Interviewer: The target is a PucR C-terminal helix-turn-helix domain-containing protein from an Actinomycetes bacterium.

Target sequence: MTDRPDELQRFYSETLEPLIAYDEQYETELVQTLETFLDRDGNVAQTAQRLYTHRHTVRYRLERVRELSGLDVGSSDGRERLSLGLKAMRVLGIAAPRGPATEAGAEAGRVPGGPQDRQR

Starting nanobody, numbered sequentially along the chain: QVQLVESGGGLVQAGGSLRLSCAASGFDLSHYLIYWYRQAPGKEREWVAAIWGNGGLTEYADSVKGRFTISRDNAKNTVYLQMNSLKPEDTAVYYCYVDSRRGYWGQGTQVTVSA

Here is the predicted structure of the unmutated complex.
């Protein structure tokens, strides 16, 4: 077995760490969006529905994931590596920032009545 | 302190044009997805346009496609909505919205299009 903790840390650092750092610095939800997207088998509309956000927002966040990680969720290799990076993150005990996607109303820092357009 | 200030609204005749601005202070718009929304009297707030990423990707509601253009000027930390061929049904308060974890709305600017 060549799966050592320092190899796992290095893999996390090359894939997910840039996303975590960005989410922390700019109060974004790239990692949560990526996780949800992979859970929904790459379905943008279902991802948007689960996150209570626009599909335009989901696409923008996934484009940012590509820019920061160099990995494309639209490719089989990109999805596999990002999925493995998420697993590495969990094994290492690293928590990603979470948005209020399942919270009632918009009181978690959003103005009430904020738009959620799920029709696409 | 984070602020979003819309400006550029006013009264204009049908067929005319207006350019709305959304200027931010307290944070950098270049890291966010920015929307324009509008709300006519007695109606729900509706999405109008969005600008993605580095300003190259945009989306529009069907009711405004071909007439409205969203753009950004990162040096001025400002997003614009150019509204052409205006119609009375475009009459509304126009809001910008920053799609961050907290979410931020501007105070709105009134656009009134007379027949």
């Amino acid at each position: 077995m060549t799966d050592r903790p320092d190899e796992l840390q290095r893999f996390y650092s090359e894939t997910l760490e840039p996303l975590i750092a960005y989410d922390e610095q700019y109060e974004t939800e790239l990692v949560q969006t990526l996780e949800t997207f992979l859970d929904r088998d790459g379905n943008v509309a279902q991802t948007a529905q689960r996150l209570y956000t626009h599909r335009h927002t989901v696409r923008y966040r996934l484009e940012r994931v590509r820019e920061l990680s160099g990995l494309d969720v639209g490719s089989s290799d990109g999805r596999e590596r990002l999925s493995l990076g998420l697993k590495a993150m969990r094994v290492l005990g690293i928590a990603a920032p979470r948005g209020p996607a399942t919270e009632a109303g918009a009181e978690a820092g959003r103005v009430p009545g904020g738009p959620q357009d799920r029709q696409r | 302190q984070v602020q979003l200030v819309e400006s550029g609204g006013g009264l204009v005749q049908a067929g005319g044009s207006l350019r709305l601005s959304c200027a931010a202070s307290g944070f950098d718009l270049s890291h966010y997805l920015i929307y324009w929304y509008r709300q006519a009297p007695g109606k729900e707030r509706e999405w109008v346009a969005a600008i993605w990423g580095n300003g190259g990707l945009t989306e529009y509601a069907d009711s405004v496609k071909g007439r409205f253009t969203i753009s950004r000027d990162n040096a001025k930390n400002t997003v614009y909505l150019q509204m052409n061929s205006l119609k009375p049904e475009d009459t509304a308060v126009y809001y910008c919205y920053v799609d961050s974890r907290r979410g931020y709305w501007g105070q709105g600017t009134q656009v009134t299009v007379s027949a």

All structures and outcomes here are computed rather than measured, with each effect reflecting how a predicted interface is rated.

The first trial is S30I/W52H/N54D, in the binder's CDR1 and CDR2 loops. What happens?

Designer: The starting design has no reliable placement on the target, so the old residues have no contacts to describe. The calculation is indifferent to the edits. The variant is just as hard to place, and the start is kept.

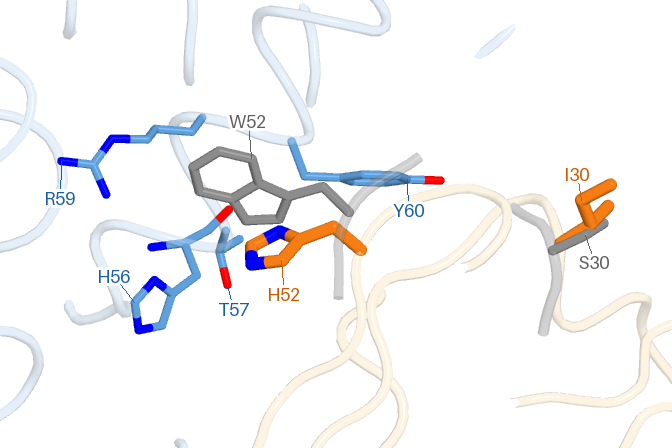
W52H and S30I near target His56, Thr57, Arg59 and Tyr60, with old side chains gray, new ones orange and target residues blue. These views use one predicted model apiece and draw its polar contacts as dashes; the discussion ignores those that don't recur across predictions.

Interviewer: What about H31W/W52Q, adding a tryptophan to CDR1 and removing one from CDR2?

Designer: Again the old contacts are unknown. This pair is disfavored, and with neither design settling into a position, no contact explains why.

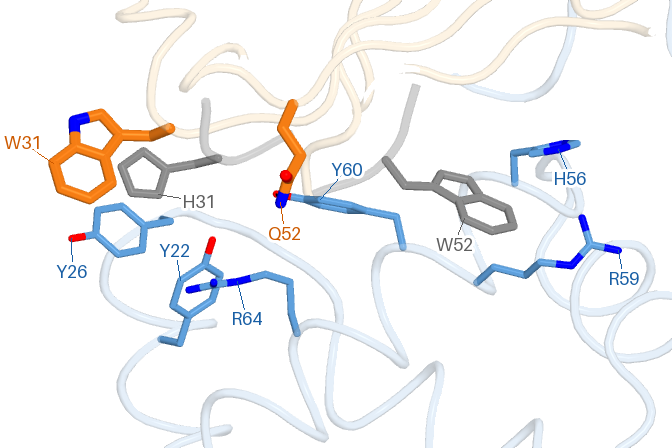
H31W/W52Q near target Tyr22, Tyr26, His56 and Tyr60.

Interviewer: And W52R alone?

Designer: Binder Trp52 has no dependable partner, and replacing it leaves the result about level, so the start stays. The arginine is modelled against target Tyr60, with salt bridges to Glu63 and Glu67. Even plausible charge pairs need not improve a design.

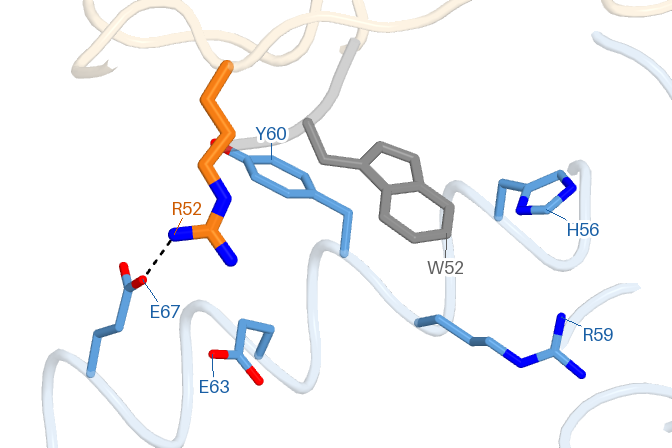
W52R beside target Tyr60, Glu63 and Glu67.

Interviewer: What does G103R do in CDR3?

Designer: The glycine has no contacts that can be assigned. The calculation favors this edit, making it the best design so far. Binder Arg103 hydrogen-bonds to the backbone of target Leu51 and Tyr52, where a helix gives way to a loop. Helix ends often expose carbonyl oxygens, which probably give the arginine an anchor.

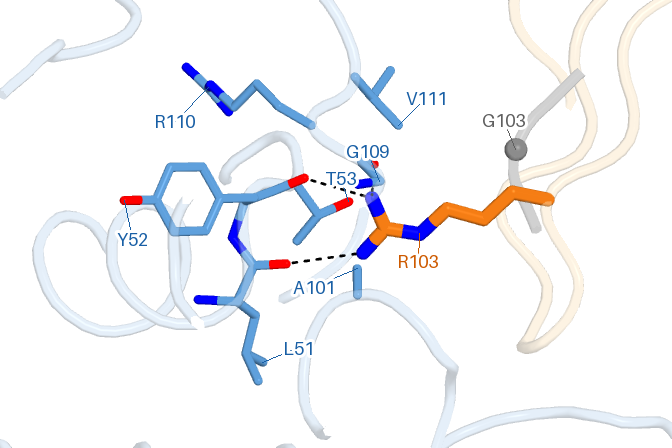
G103R beside target Leu51, Tyr52, Thr53 and Val111.

Interviewer: With Arg103 carried forward, how does Y32I/W52Y/G53N fare?

Designer: Binder Tyr32 lies against target Tyr26 and Thr28 and hydrogen-bonds to the Tyr26 backbone. Binder Trp52 rests on target Tyr60, which Gly53 just brushes. The combination is disfavored and dropped. Its placement becomes uncertain, perhaps through losing the tyrosine's contacts, though any of the edits could be responsible.

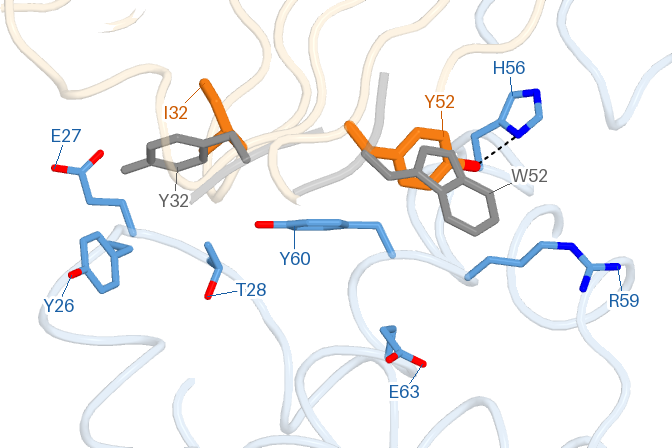
W52Y and Y32I near target Tyr26, Thr28 and Tyr60.

Interviewer: What about D99E/S100R in CDR3?

Designer: Binder Asp99 hydrogen-bonds to target Thr53, touches Thr57, and meets Arg61 through a salt bridge and a backbone hydrogen bond. Binder Ser100 sits against target Glu27. The pair is favored, and both edits are kept. Glu99 retains only the Thr53 bond, while Arg100 forms a salt bridge with Glu27. Elsewhere, binder Arg101 pairs with target Glu29, and binder Trp52 reaches target Arg59. Positive charge probably suits this acidic loop, but neither edit is isolated.

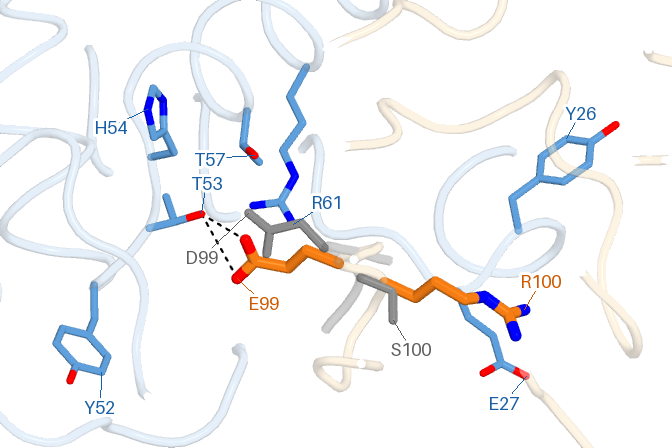
D99E/S100R among target Glu27, Thr53, Thr57 and Arg61.

Interviewer: How does Y32N/L33T/R101W compare with that?

Designer: Binder Tyr32 contacts target Tyr26 and Thr28, and binder Leu33 nestles against target His56, Thr57 and Tyr60. Binder Arg101 bonds to the target backbone at Asp23, Glu27 and Thr28, besides pairing with Glu29. The calculation disfavors the set. The binder shifts, Asn32 keeps only its bond to Tyr26, and Thr33 merely grazes Thr57. Trp101 spreads onto target Pro97 through Pro100 but cannot form the salt bridge. Broader contact apparently fails to make up for the losses.

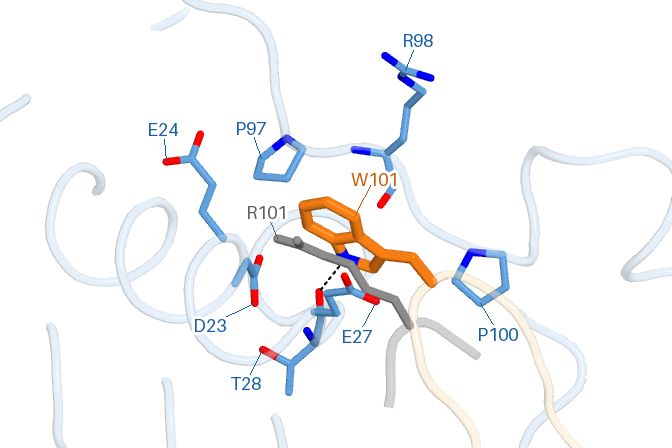
R101W among target Asp23, Glu27, Pro97 and Pro100.

Interviewer: And H31Y/W52A/G56S?

Designer: Binder His31 touches and hydrogen-bonds to target Tyr26, while its backbone bonds to Tyr60. Binder Trp52 covers target Arg59, Tyr60 and Glu63, and Gly56 has no consistent partner. This trial is favored and becomes the best design so far. Tyr31 keeps the Tyr26 packing and the backbone bond, Ala52 still meets Tyr60, and Ser56 brushes it. Binder Tyr97 gains target Pro112, although binder Tyr32 and Tyr35 lose some packing. A bulky ring at position 52 seems unnecessary, but the credit cannot be divided.

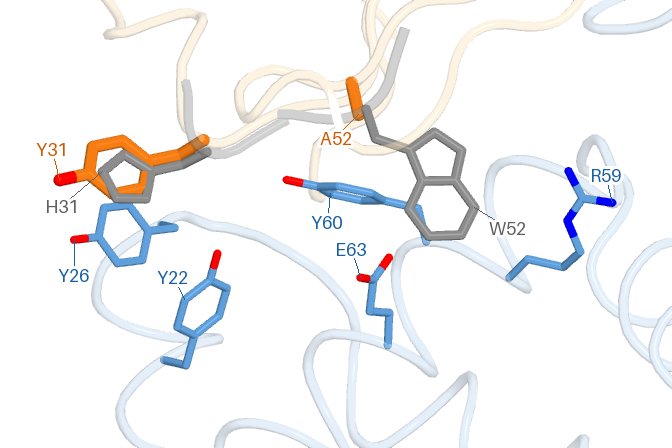
H31Y and W52A near target Tyr26, Arg59, Tyr60 and Glu63.

Interviewer: What comes of E99Q/R100Y/R101W, which neutralizes a stretch of CDR3?

Designer: Binder Glu99 bonds to target Thr53, Arg100 pairs with target Glu27, and Arg101 with target Glu24 and Glu29. The change is strongly disfavored, and the binder can no longer be placed reliably. Removing both arginines from that acidic patch is a likely cause.

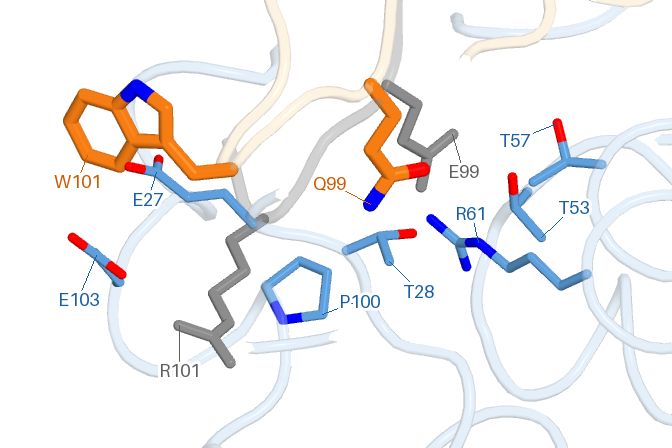
R101W and E99Q laid onto the earlier design's pose, near target Glu27, Thr53 and Arg61.

Interviewer: How about S30I/L57M/T58I?

Designer: Binder Ser30 skims target Tyr60, Leu57 skims target His56, and Thr58 makes no lasting contact. The calculation favors these edits, and all are carried forward. Met57 lies against target Arg59 and Tyr60, while the isoleucines engage no more than their predecessors. Binder Trp47 gains a hydrogen bond to target His54, and Tyr97 leaves target Pro112. The flexible methionine may fit this helix surface better, though it is never tried alone.

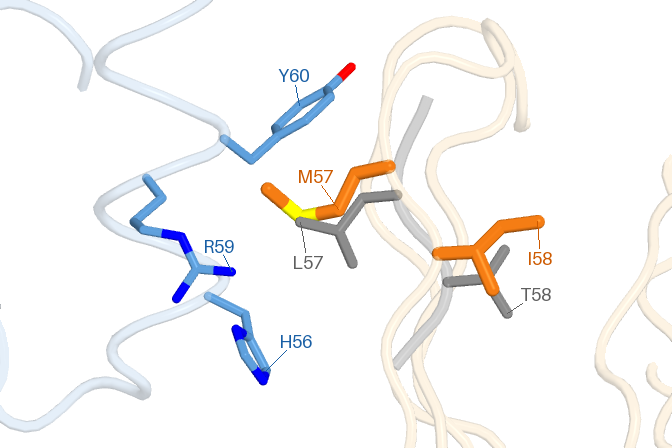
L57M and T58I near target His56, Arg59 and Tyr60.

Interviewer: What happens with L33Y/E99A/R101S?

Designer: Binder Leu33 sits against target His56 and Tyr60. Glu99 now engages both target Thr53 and Arg61, and Arg101 holds the acidic loop. This variant is disfavored by a wide margin and has no trustworthy placement. It plausibly removes two charged anchors while crowding the helix with a larger ring.

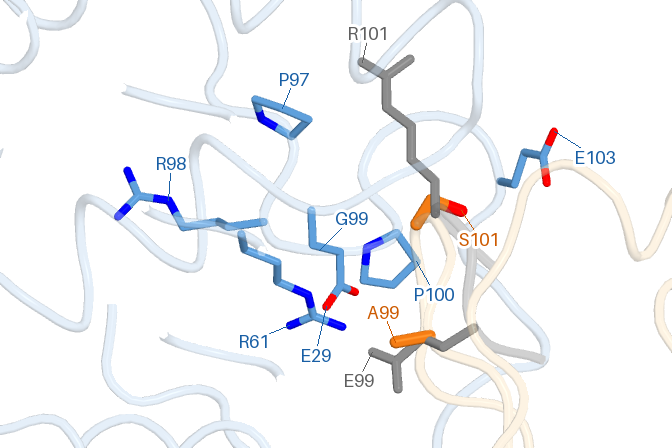
R101S and E99A near target Glu29, Arg61 and Pro100.

Interviewer: And Y31W/E59D/Y97E, an edit in each CDR?

Designer: Binder Tyr31 contacts target Tyr26 and Tyr60, Glu59 touches target His56 and pairs with Arg59, and Tyr97 grazes target Val111. The trial comes out disfavored. Trp31 preserves the tyrosine's contacts, Asp59 hydrogen-bonds to His56 but loses the salt bridge, and Glu97 finds no partner. The binder shifts, and its Met57 moves onto His56. Aspartate may be too short to reach target Arg59, though the other edits could matter too.

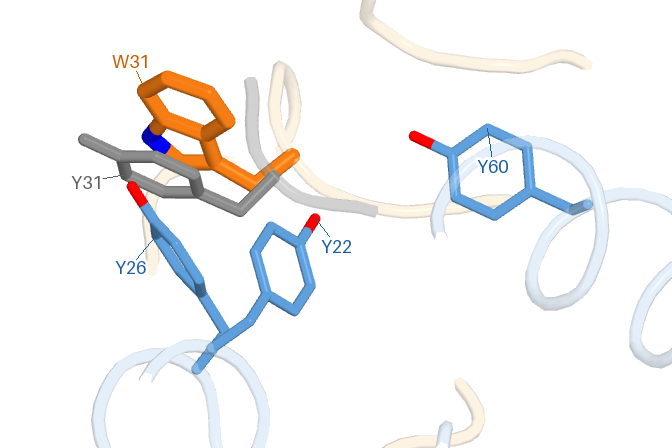
Y31W beside target Tyr22, Tyr26 and Tyr60.

Interviewer: What does Y31E/Y35F/E99R do?

Designer: Binder Tyr31 rests on target Tyr26, Tyr35 touches target His54 and hydrogen-bonds to Thr57, and Glu99 pairs with target Arg61. The calculation heavily disfavors it. In the shifted complex, Glu31 disengages and Phe35, lacking the hydroxyl, only brushes His54. Arg99 finds target Glu29 but sits near the positive Arg61, and binder Arg100 loses its salt bridge. Repulsion and lost hydrogen bonds probably both contribute.

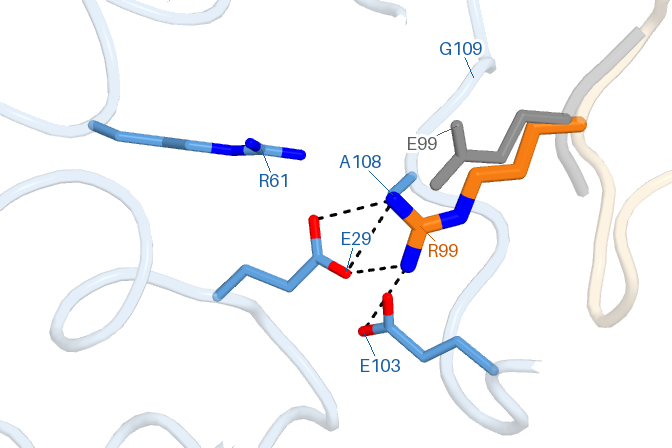
E99R with the old binder laid onto the new pose, near target Glu29 and Arg61.

Interviewer: How does N54A/M57R/Y97L fare?

Designer: Binder Asn54 lightly touches target Tyr60 and Arg64, Met57 lies on target Arg59 and Tyr60, and Tyr97 skims target Val111. This too is strongly disfavored. Arg57 pairs with target Glu63, while Ala54 and Leu97 hold nothing. The binder moves, losing the backbone bond from its Tyr31 and the salt bridge from its Glu99. The new charge pair may come at the cost of the wider fit.

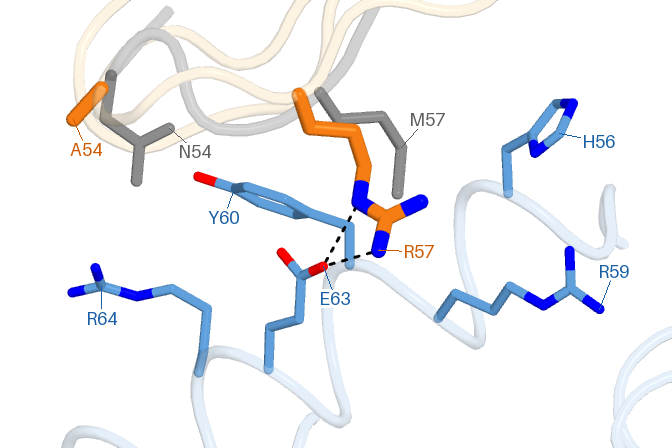
M57R and N54A near target Arg59, Tyr60, Glu63 and Arg64.

Interviewer: What about Y32H by itself?

Designer: Binder Tyr32 leans on target Tyr26 and hydrogen-bonds to its backbone. The calculation shows no real preference, so tyrosine stays. Histidine makes both interactions, suggesting that another polar ring can do the same job.

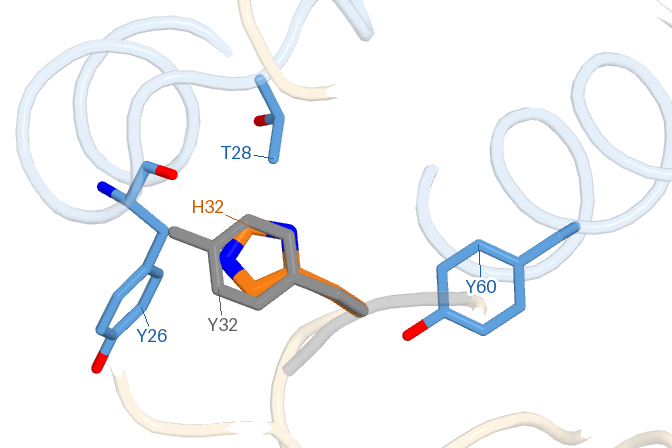
Y32H near target Tyr26, Thr28 and Tyr60.

Interviewer: And R101M alone?

Designer: Binder Arg101 lies along target Glu27 to Glu29, pairs with Glu29, and donates side-chain hydrogen bonds to the Asp23 and Thr28 backbone. Methionine is disfavored. It keeps the main-chain bond with Glu27 and touches target Arg98 through Pro100, but the side-chain bonds vanish, and binder Tyr32 loses its packing on target Tyr26. This single edit suggests that arginine's charged tip matters beyond its length.

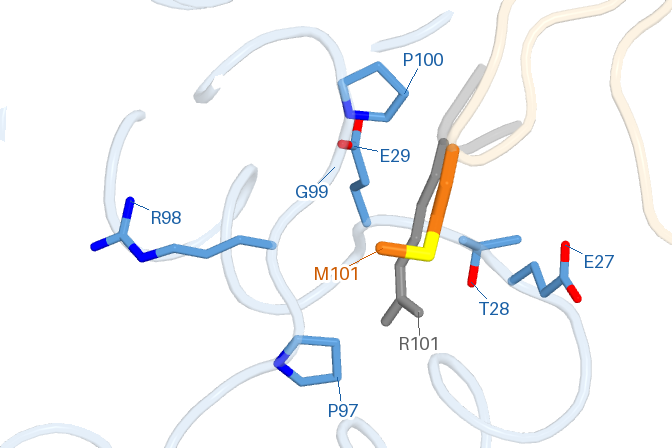
R101M among target Glu27, Glu29, Arg98 and Pro100.

Interviewer: E99D/R100S/R103G restores the starting CDR3. What follows?

Designer: Binder Glu99 engages target Thr53 and Arg61, Arg100 pairs with target Glu27, and Arg103 meets target Val111 and the Tyr52 backbone. The calculation disfavors the reversal. The binder shifts, with Asp99 keeping only the Arg61 bridge, Ser100 hardly reaching Glu27, and Gly103 out of contact. The earlier CDR3 edits apparently still help as a group.

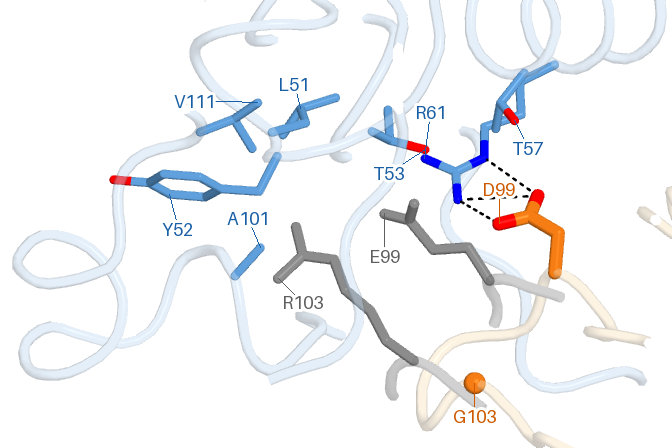
R103G and E99D near target Tyr52, Thr53, Arg61 and Val111.

Interviewer: What about L33P/Y97H/R102D?

Designer: Binder Leu33 contacts target His56 and Tyr60, while Tyr97 and Arg102 just graze target Val111 and Pro100, respectively. The set is disfavored. Pro33 meets target Thr57 and Tyr60, His97 has no stable partner, and Asp102 stays marginal. As the binder shifts, its Trp47 loses contacts with target His54 and His56, and its Glu99 loses the salt bridge. Proline may distort the backbone, but its effect is not separated.

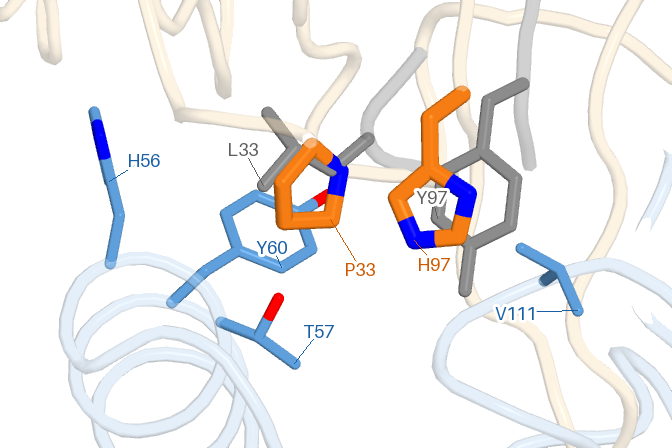
L33P and Y97H near target His56, Thr57, Tyr60 and Val111.

Interviewer: And L33R on its own?

Designer: It replaces the same leucine against target His56 and Tyr60. The calculation strongly disfavors it, and no dependable placement remains. A long, charged side chain probably cannot fit where the compact, nonpolar leucine sits.

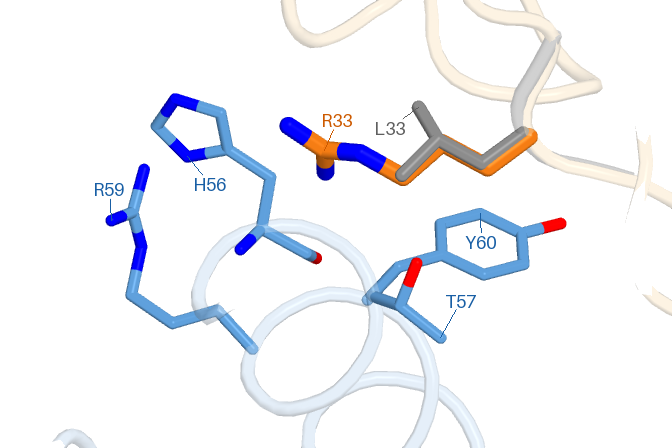
L33R laid onto the earlier design's pose, near target His56, Thr57, Arg59 and Tyr60.

Interviewer: Which design is best overall?

Designer: The one carrying S30I/H31Y/W52A/G56S/L57M/T58I/D99E/S100R/G103R. It is strongly favored over the start, and its interface is predicted with confidence.

Final sequence: QVQLVESGGGLVQAGGSLRLSCAASGFDLIYYLIYWYRQAPGKEREWVAAIAGNGSMIEYADSVKGRFTISRDNAKNTVYLQMNSLKPEDTAVYYCYVERRRRYWGQGTQVTVSA

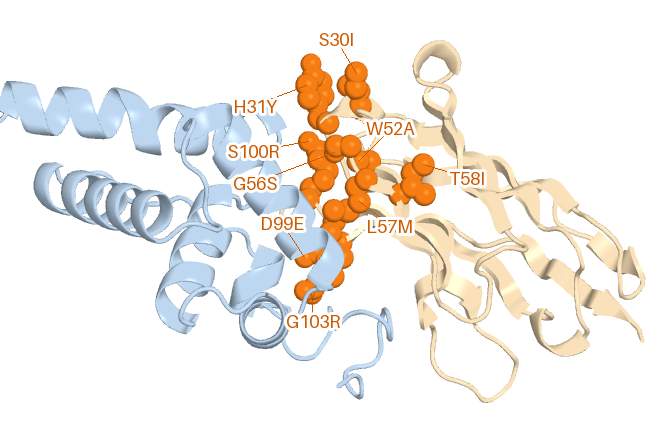
The final complex, with the target pale blue, the binder pale orange and side chains that differ from the start as orange spheres.

Interviewer: So what does this target want from a binder?

Designer: The predictions favor precisely placed charges in CDR3. Arginines at binder positions 100 and 101 face target Glu27 and Glu29, another at 103 reaches the target backbone at Tyr52, and glutamate at 99 meets target Thr53 and Arg61. Single edits support Arg101 and Arg103 most directly.

In CDR1, they favor rings at 31 and 32 against target Tyr26, leucine at 33 against target His56 and Tyr60, and a tyrosine at 35 to hydrogen-bond with target Thr57. In CDR2, on evidence from grouped edits, small Ala52, flexible Met57 and acidic Glu59 suit the target helix around Arg59 and Tyr60. The unedited framework also takes part, with Trp47 on target His54 and His56, Tyr37 on target Pro112, and Glu44 paired with target Arg118.

The predictions argue against arginine at 33, uncharged replacements at 101 and, less directly, positive charge at 99. They also caution against trading established contacts for a new salt bridge.